# Swapping side chains in a nanobody aimed at a LysM domain

The surface this nanobody covers is built from short helices and neighboring loops, with aromatic and small nonpolar side chains lying among charged and polar ones. It belongs to a Bacillota protein annotated as Peptidoglycan-binding domain 1:Peptidoglycan-binding LysM. All structures and binding outcomes here come from a model, and none has been measured.

Target sequence: MTCPKGTISYQIKPGDTFYSLARKFNTTAEAIASVNTGVNPNNLKPGDLICIPIRRSVVSCPPANRYVIKAGDTFSKLAGKYHLSTASLISLNPGVDPTNLRIGQMICLPVKRRRRSH

Starting nanobody: QVQLVESGGGSVQAGGSLRLSCAASGNTSSIKIMGWFRQGPGKEREGVASISRRYNIIYYTDSVKGRFTISQDNAKNTIYLQMNSLKPEDTAMYFCAGLDPYTNEPLNPEYYDYWGRGTQVTVSS

The two are predicted to dock like this:
């Protein structure tokens, strides 16, 4: 499934609700429902894909810290490459689903090697 | 401006069932989410179930999942709580509540603007 512009694709996991996803992605359960009108919000099936609206969530990312997702990128690989924890990347990018990165998607890297001093 | 009136409370033996109703009147177009809350003896008020009016998004507290069912009839501005397999720990004053702004914590009573007077539910062992 290809999600429209202004949304990202997300695969439902056991225990997910529109409320828990709204908190995870800094949006509202109503906003999620409005872009997934064919989905029953009260019977989410693990493995199914839904679209999550992206509110402005990458707020103060300096241009030098911006990174455009390329084919094969994962948060785990990027964290390793830049000597960061995966948790740090997730917390800086609340509107980004780390399990469903899209090529061309912009994310914020919290620190470059030069800024960390060594 | 908004009035919420609960009905359907009463006394029942453990394992029994009750159905609560909450009718909203007044300026009801401002209410986006409605919910059921309860307060047992010596306890804080806790959320039981919520339902959003436009998209029918339902959420339950864990202790009632599979036993309680919230539903709505928007033409009548009414929500219902079907309570099955009742336990003594379900004994409480049950309140209907309504919320204008949206929240991602629909079982948190601090976000609710409108409250009914409550209806008592007593479950005997």
């Amino acid at each position: 499934m290809t999600c429209p512009k202004g949304t990202i694709s997300y695969q439902i996991k056991p225990g997910d609700t529109f409320y828990s996803l709204a908190r995870k992605f800094n949006t509202t359960a109503e906003a999620i429902a409005s872009v997934n009108t064919g989905v029953n919000p009260n019977n989410l099936k693990p493995g199914d894909l839904i679209c999550i609206p992206i509110r402005r969530s990458v707020v103060s990312c300096p241009p030098a810290n911006r990174y455009v997702i390329k084919a094969g990128d994962t948060f785990s690989k990027l964290a390793g490459k830049y000597h960061l924890s995966t948790a740090s990347l997730i917390s800086l990018n609340p509107g980004v689903d780390p399990t469903n990165l899209r090529i061309g998607q912009m994310i914020c890297l919290p620190v470059k090697r030069r800024r960390r001093s060594h | 401006q908004v009035q919420l009136v609960e009905s359907g409370g009463g006394s029942v033996q453990a394992g029994g069932s009750l159905r609560l109703s909450c009718a909203a009147s007044g300026n009801t177009s401002s209410i986006k989410i409605m919910g059921w809350f309860r307060q047992g003896p010596g306890k804080e008020r806790e959320g039981v179930a919520s339902i959003s009016r436009r998209y029918n998004i339902i959420y339950y507290t864990d202790s009632v999942k599979g036993r309680f069912t919230i539903s709505q009839d928007n033409a009548k501005n009414t929500i219902y709580l079907q309570m099955n397999s009742l336990k003594p720990e379900d004994t409480a004053m049950y309140f209907c509540a309504g919320l204008d702004p949206y929240t991602n914590e629909p079982l948190n009573p601090e976000y609710y603007d409108y409250w009914g007077r409550g209806t008592q539910v007593t479950v005997s062992s």

Numbering is sequential along each chain, not by an antibody scheme. In the binder's CDR2 loop, Tyr55 lies against target Glu30, Ala33 and Ser34, Ile57 against Phe18, Tyr19, Ala29 and Pro41, and Tyr59 against Thr17 and Tyr19. The backbones of binder Asn56 and Ile58 hydrogen-bond to target Asn42. In CDR3, Asn104 meets target Ala22, Arg23, Thr27 and Ala29, while Pro106 rests on Tyr19.

Each round makes one or more swaps in the template, the best design so far.

## Round 1: N56A

What happens when Asn56 in CDR2 is trimmed to alanine?

Predicted binding is essentially unchanged, and the template stays. Both residues hydrogen-bond to target Asn42 through the backbone, which suggests that the side-chain amide contributes little.

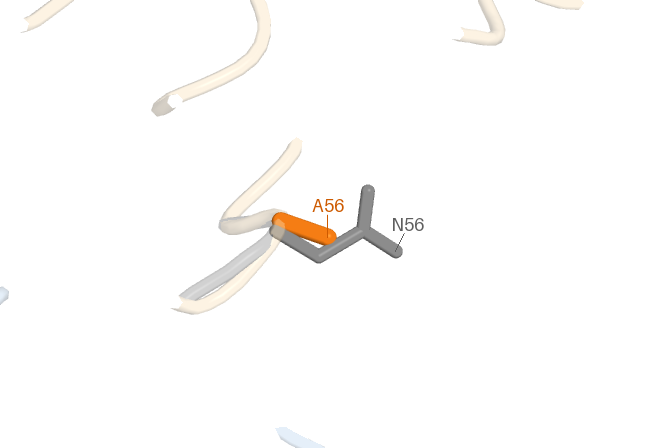
N56A with no target residue near enough to draw, in close-ups that show old side chains in gray, new ones in orange and target residues in blue. The close-ups each come from a single predicted structure, whose polar contacts are dashed; the discussion ignores those that don't recur across predictions.

## Round 2: I58P, N104T, E110G

How does the binder fare with proline in CDR2 and two shorter CDR3 residues?

The modelled interface deteriorates sharply, with no reliable pose, so the template stays. Proline lacks a backbone NH and could disrupt the bond from position 58 to target Asn42. Threonine may not reproduce Asn104's bonds to target Arg23 and the Thr27 and Ala29 backbones. Glu110 has no stable contact to lose, but the swaps cannot be judged separately.

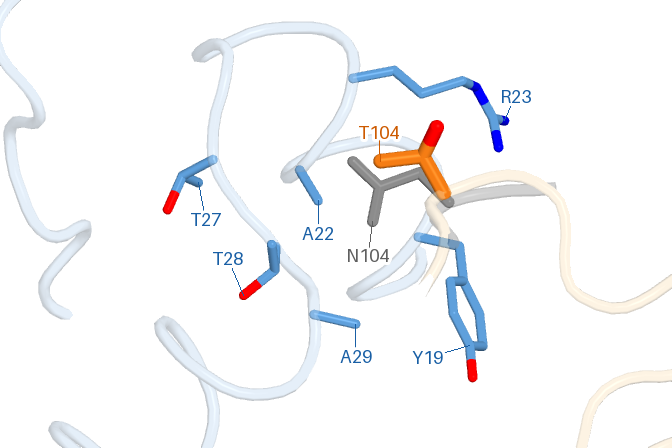
N104T overlaid on the template's pose near target Ala22, Arg23, Thr27 and Ala29.

## Round 3: I58T, P101S, Y102F

What follows from adding hydroxyls at 58 and 101 and removing one at 102?

Predicted binding is improved, and this becomes the template. Thr58 keeps isoleucine's contacts with target Asn42 and adds a hydrogen bond. In a shifted pose, binder Phe102 settles against target Glu30, which tyrosine only grazes, and binder Ile57 also reaches Glu30. Position 101 has no lasting contact either way. Closer packing may help, though no swap can take sole credit.

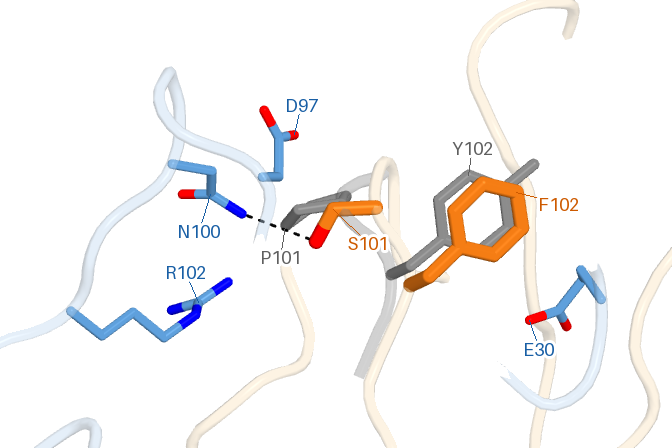
Y102F and P101S with target Glu30, Asp97, Asn100 and Arg102.

## Round 4: S52G, I57L, P106N

What is the effect of glycine at 52, leucine at 57 and asparagine at 106?

The calculation strongly disfavors the set and cannot place the binder confidently, so it is dropped. Ser52 only brushes the target, but Ile57 fits among target Tyr19, Ala29, Glu30 and Pro41, and Pro106 lies on Tyr19. Altered packing around that ring, or looser loops, could be responsible.

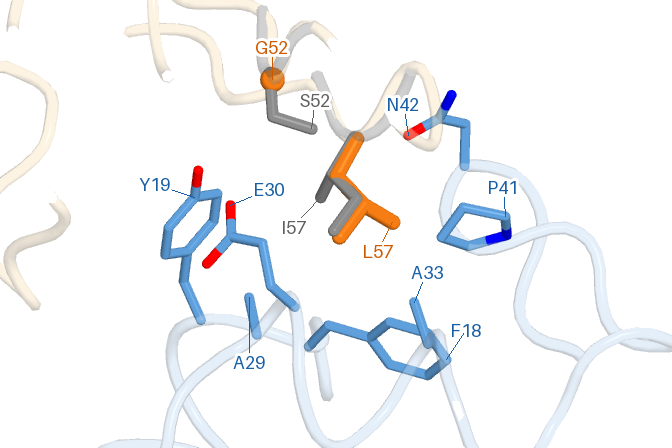
I57L and S52G overlaid on the template's pose near target Phe18, Tyr19, Glu30 and Pro41.

## Round 5: L99V

Does a smaller nonpolar residue at CDR3 position 99 matter?

The calculation has no real preference, and the template keeps leucine. Neither residue holds a steady contact with the target. The pose shifts and binder Ile57 leaves target Glu30, suggesting that this contact is dispensable.

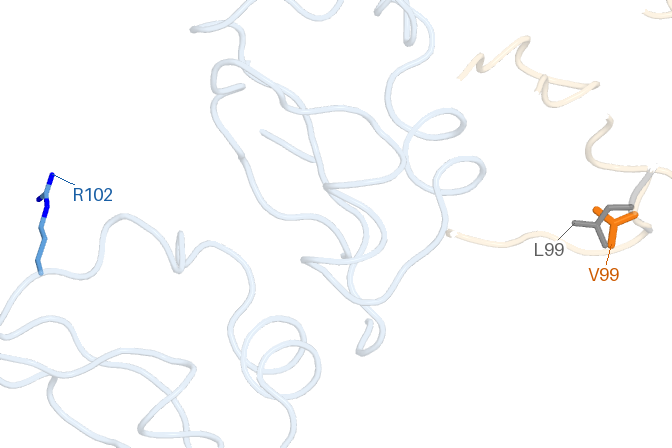
L99V with target Arg102.

## Round 6: Y55P, T58S, S101R

How do proline at 55, serine at 58 and arginine at 101 work together?

They are expected to hurt badly and are discarded, with no dependable pose emerging. Proline removes the broad Tyr55 ring from target Glu30, Ala33 and Ser34 and constrains CDR2, a plausible cause. Serine also takes a methyl from the residue beside target Asn42, while Arg101 replaces a residue with no steady contact.

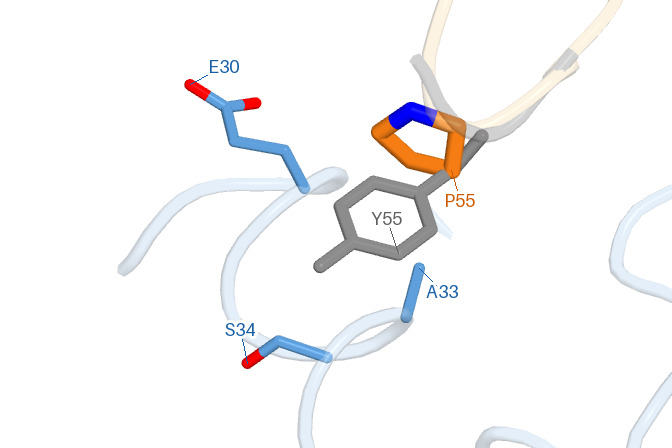
Y55P with target Glu30, Ala33 and Ser34.

## Round 7: I57R, T58I, Y59D

What if CDR2 takes two charges and regains isoleucine at 58?

Predicted binding is greatly reduced and the pose is uncertain, so the template stands. Ile58 already fits target Asn42 in the starting design, which directs suspicion to the charges. Arg57 would enter a largely nonpolar site, and Asp59 would put a carboxylate by target Tyr19.

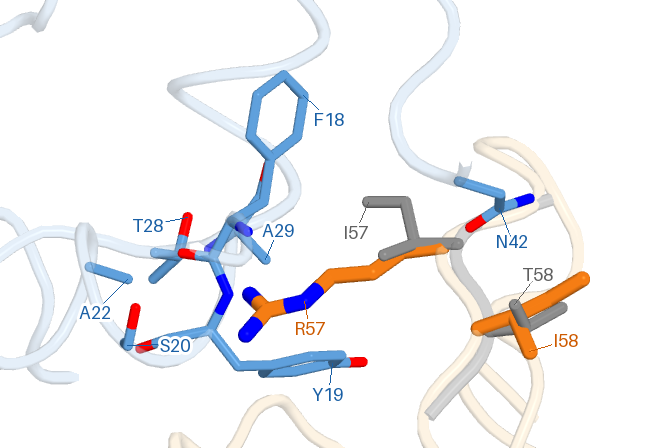
I57R and T58I overlaid on the template's pose near target Phe18, Tyr19, Ala29 and Asn42.

## Round 8: N56L, S101K, N104F

How does the interface respond when two asparagines turn nonpolar and 101 becomes lysine?

The modelled interface deteriorates, and the swaps are not kept. Leu56 preserves the backbone bond to target Asn42, and Lys101 makes no steady contact. Phe104 still touches target Ala22 and Arg23 and reaches target Arg102, but loses asparagine's hydrogen bonds to Arg23 and Thr27. That loss may outweigh the salt bridge binder Glu105 forms with Arg23 in the shifted pose.

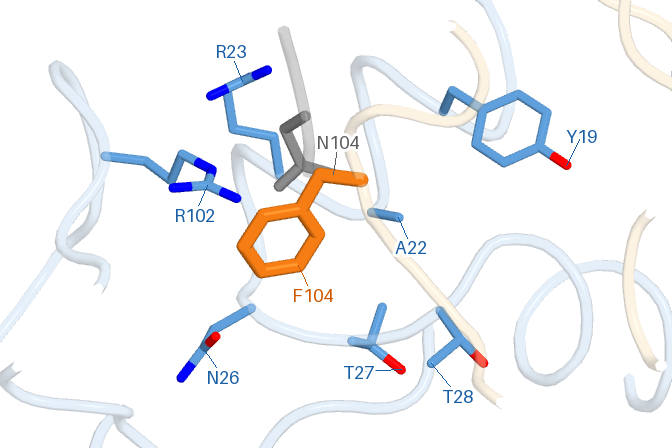
N104F with target Ala22, Arg23, Thr27 and Arg102.

## Round 9: Y55R, F102I, T103A

What comes of replacing two aromatic residues and trimming Thr103?

This combination is heavily disfavored by the calculation, gives no trustworthy pose and is set aside. Binder Tyr55 and Phe102 both lie against target Glu30, while Thr103 only skims Tyr19. Arginine might pair with the glutamate, but any such benefit seems unable to offset the other changes, including the loss of both rings.

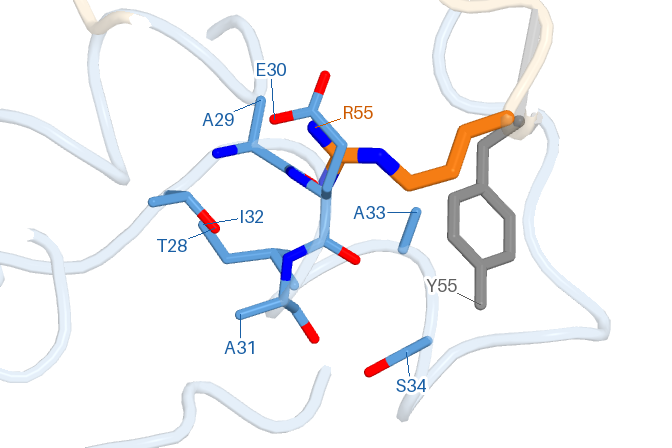
Y55R overlaid on the template's pose near target Glu30, Ala33 and Ser34.

## Round 10: T58I, S101K, Y111N

How does isoleucine at 58 fare alongside lysine at 101 and asparagine at 111?

The modelled interface improves, and all three enter the template. Ile58 gives up threonine's extra hydrogen bond but keeps the backbone bond and packing with target Asn42, so the extra bond appears unnecessary. Neither CDR3 position touches the target steadily before or after, and the contacts do not explain the gain.

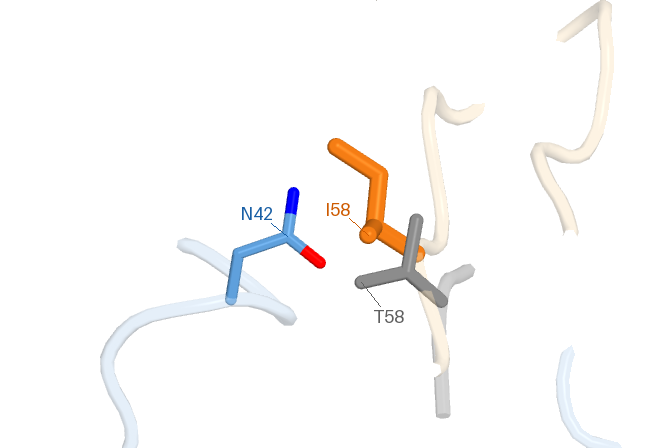
T58I with target Asn42.

## Round 11: I58L

Does it matter where the side chain at 58 branches?

Predicted binding holds about level, so isoleucine stays. Leucine makes the same backbone bond and packing with target Asn42, while binder Ser52 gains contact with target Glu30. The position appears to accept either shape.

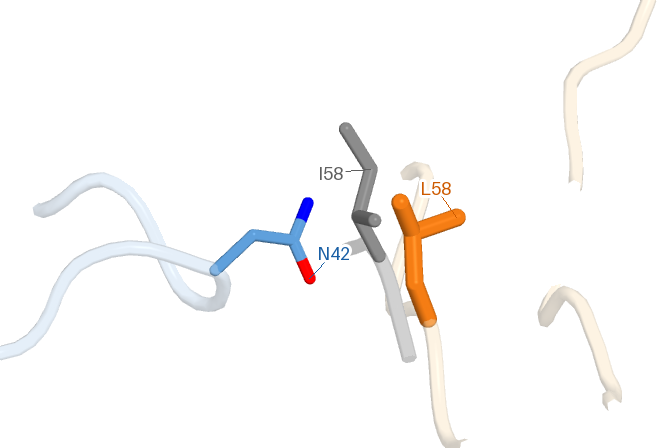
I58L with target Asn42.

## Round 12: I57L, F102Y, N104L

What do leucines at 57 and 104 do together with tyrosine at 102?

Predicted binding falls steeply, and the template is retained. Leu57 keeps target Phe18, Ala29, Glu30 and Pro41 but loses Tyr19. Leu104 keeps the backbone bond to target Arg23 but loses the packing against Ala22 and Arg23 and the bond to Thr27. Binder Tyr102 still meets target Glu30, making the leucines the likelier causes.

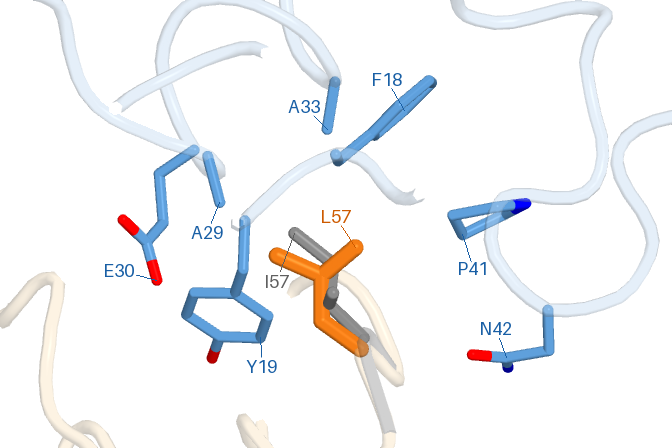
I57L with target Phe18, Tyr19, Ala29, Glu30 and Pro41.

## Round 13: N111D

What does a negative charge at CDR3 position 111 do?

It is expected neither to help nor to hurt, and asparagine remains. The two residues are similar in shape, and neither engages the target consistently.

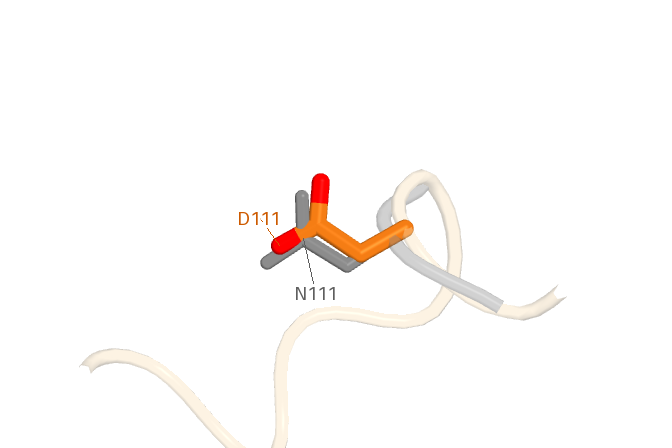
N111D, with no target residue near enough to draw.

## Round 14: Y59A

What happens when Tyr59 in CDR2 loses its ring?

The calculation favors alanine, which joins the template. Ala59 still touches target Tyr19, and binder Glu105 gains a salt bridge with target Arg23. The smaller residue may let the loops settle more comfortably, although the contacts do not show how the two changes are linked.

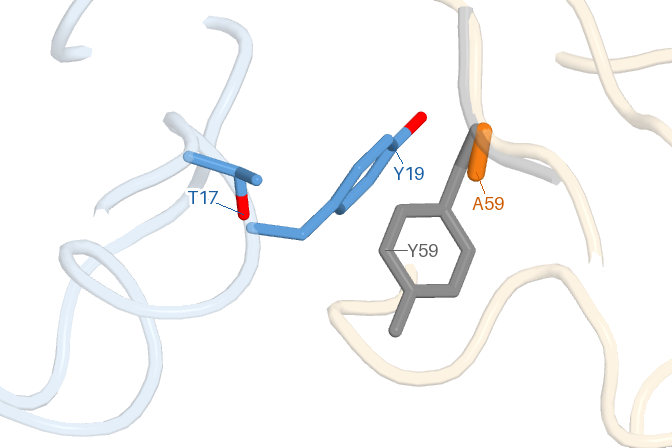
Y59A with target Thr17 and Tyr19.

## Round 15: P106Y

How does tyrosine compare with proline at CDR3 position 106?

The swap is expected to hurt severely and is rejected, with no convincing pose found. Proline offers target Tyr19 a compact nonpolar ring while restraining the binder's backbone. Tyrosine is bulkier and lacks that restraint, so crowding or a changed loop shape may be the cause.

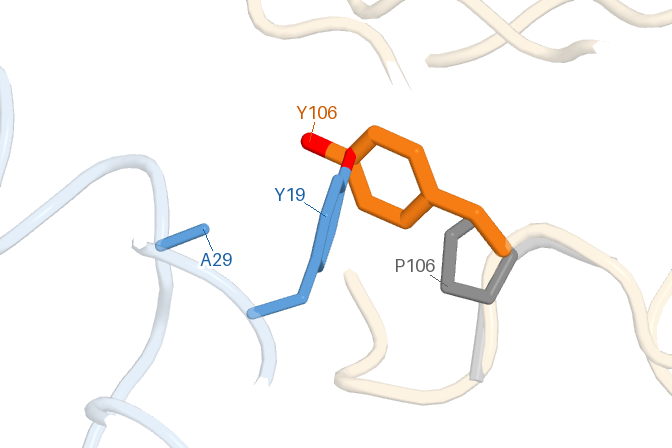
P106Y overlaid on the template's pose near target Tyr19 and Ala29.

## Round 16: R54A

What results from shortening Arg54 in CDR2 to alanine?

Predicted binding is reduced, so arginine stays. Its faint contact with target Glu30 disappears, as do binder Tyr55's contact with target Ser34 and the salt bridge from binder Glu105 to target Arg23. Arginine may steady the pose or attract the glutamate from a distance.

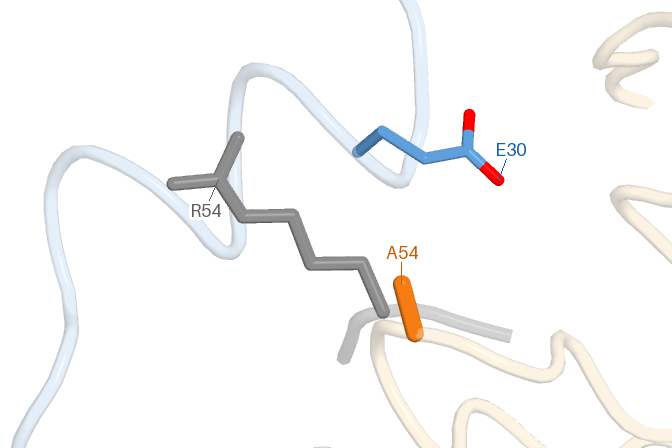
R54A with target Glu30.

## Round 17: E110G

What changes when CDR3 loses the Glu110 side chain?

The modelled interface is about as good as before, and the template is unaltered. Neither residue has a stable target contact, and a new hydrogen bond from binder Ser52 to target Glu30 brings no clear gain. This suggests that the other swaps drive the loss in round 2.

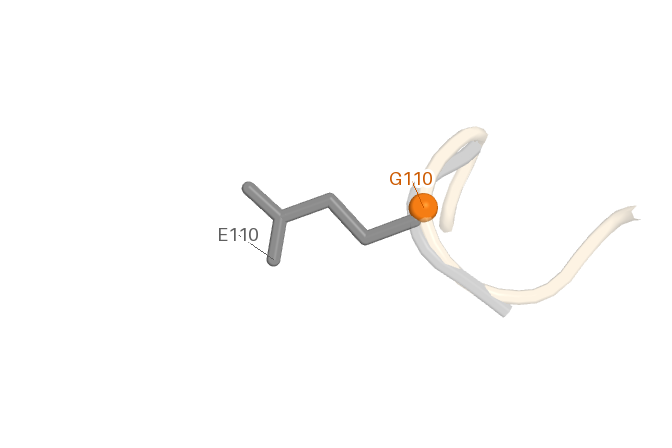
E110G, with no target residue near enough to draw.

## Round 18: N111D

How does aspartate at 111 behave now that the template carries Ala59?

Predicted binding is again about the same, and the swap is not adopted. Position 111 still has no steady contact. Binder Glu105 adds packing against target Arg23, without evident benefit.

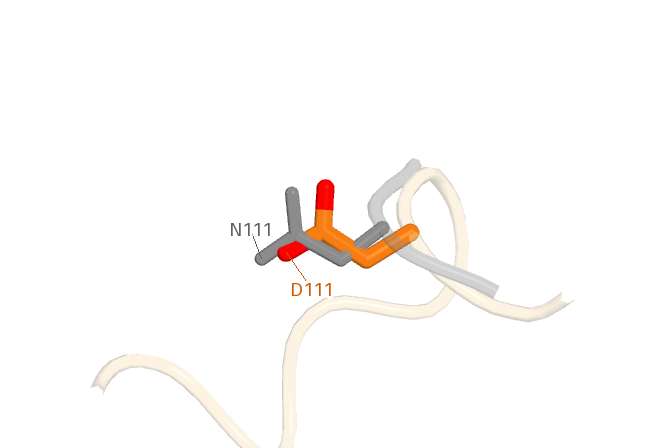
N111D, again with no target residue near enough to draw.

## What this target wants from a binder

The best design is the template from round 14, carrying Y59A, P101K, Y102F and Y111N. Its predicted binding is far better than the start's, and its interface is modelled with confidence.

Final nanobody: QVQLVESGGGSVQAGGSLRLSCAASGNTSSIKIMGWFRQGPGKEREGVASISRRYNIIAYTDSVKGRFTISQDNAKNTIYLQMNSLKPEDTAMYFCAGLDKFTNEPLNPENYDYWGRGTQVTVSS

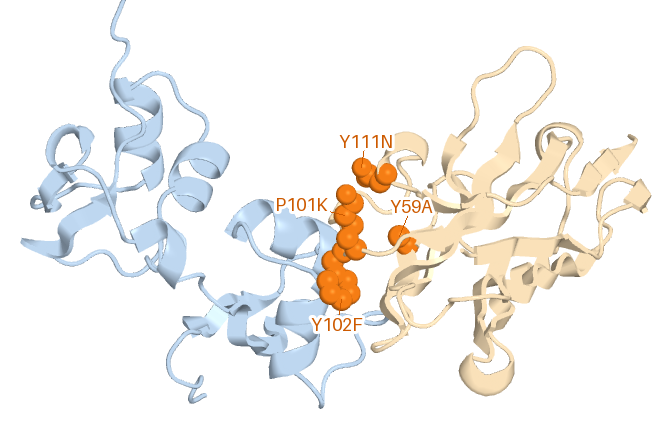
The final complex, with the target in pale blue, the binder in pale orange and side chains that differ from the start as orange spheres.

Around target Tyr19, the predictions favor compact nonpolar binder residues: alanine at 59, proline at 106, and isoleucine at 57, which also meets Phe18, Ala29 and Pro41. Along the target helix bearing Glu30, they favor rings at binder 55 and 102, with Arg54 nearby. Near target Arg23, they favor binder Asn104, whose small amide can bond to exposed backbone, and Glu105 supplies a salt bridge. The support for 55, 57, 102 and 104 comes from combined swaps, and 105 is never varied, so these preferences are less certain.

Target Asn42 is held mainly through the binder's backbone, leaving room for alanine at 56 and leucine at 58. Binder positions 99, 110 and 111 also tolerate the single swaps tried.

The predictions argue most directly against tyrosine at 106 and against trimming Arg54. More tentatively, they disfavor proline at 55 or 58, leucine or arginine at 57, aspartate at 59, and large nonpolar side chains at 104.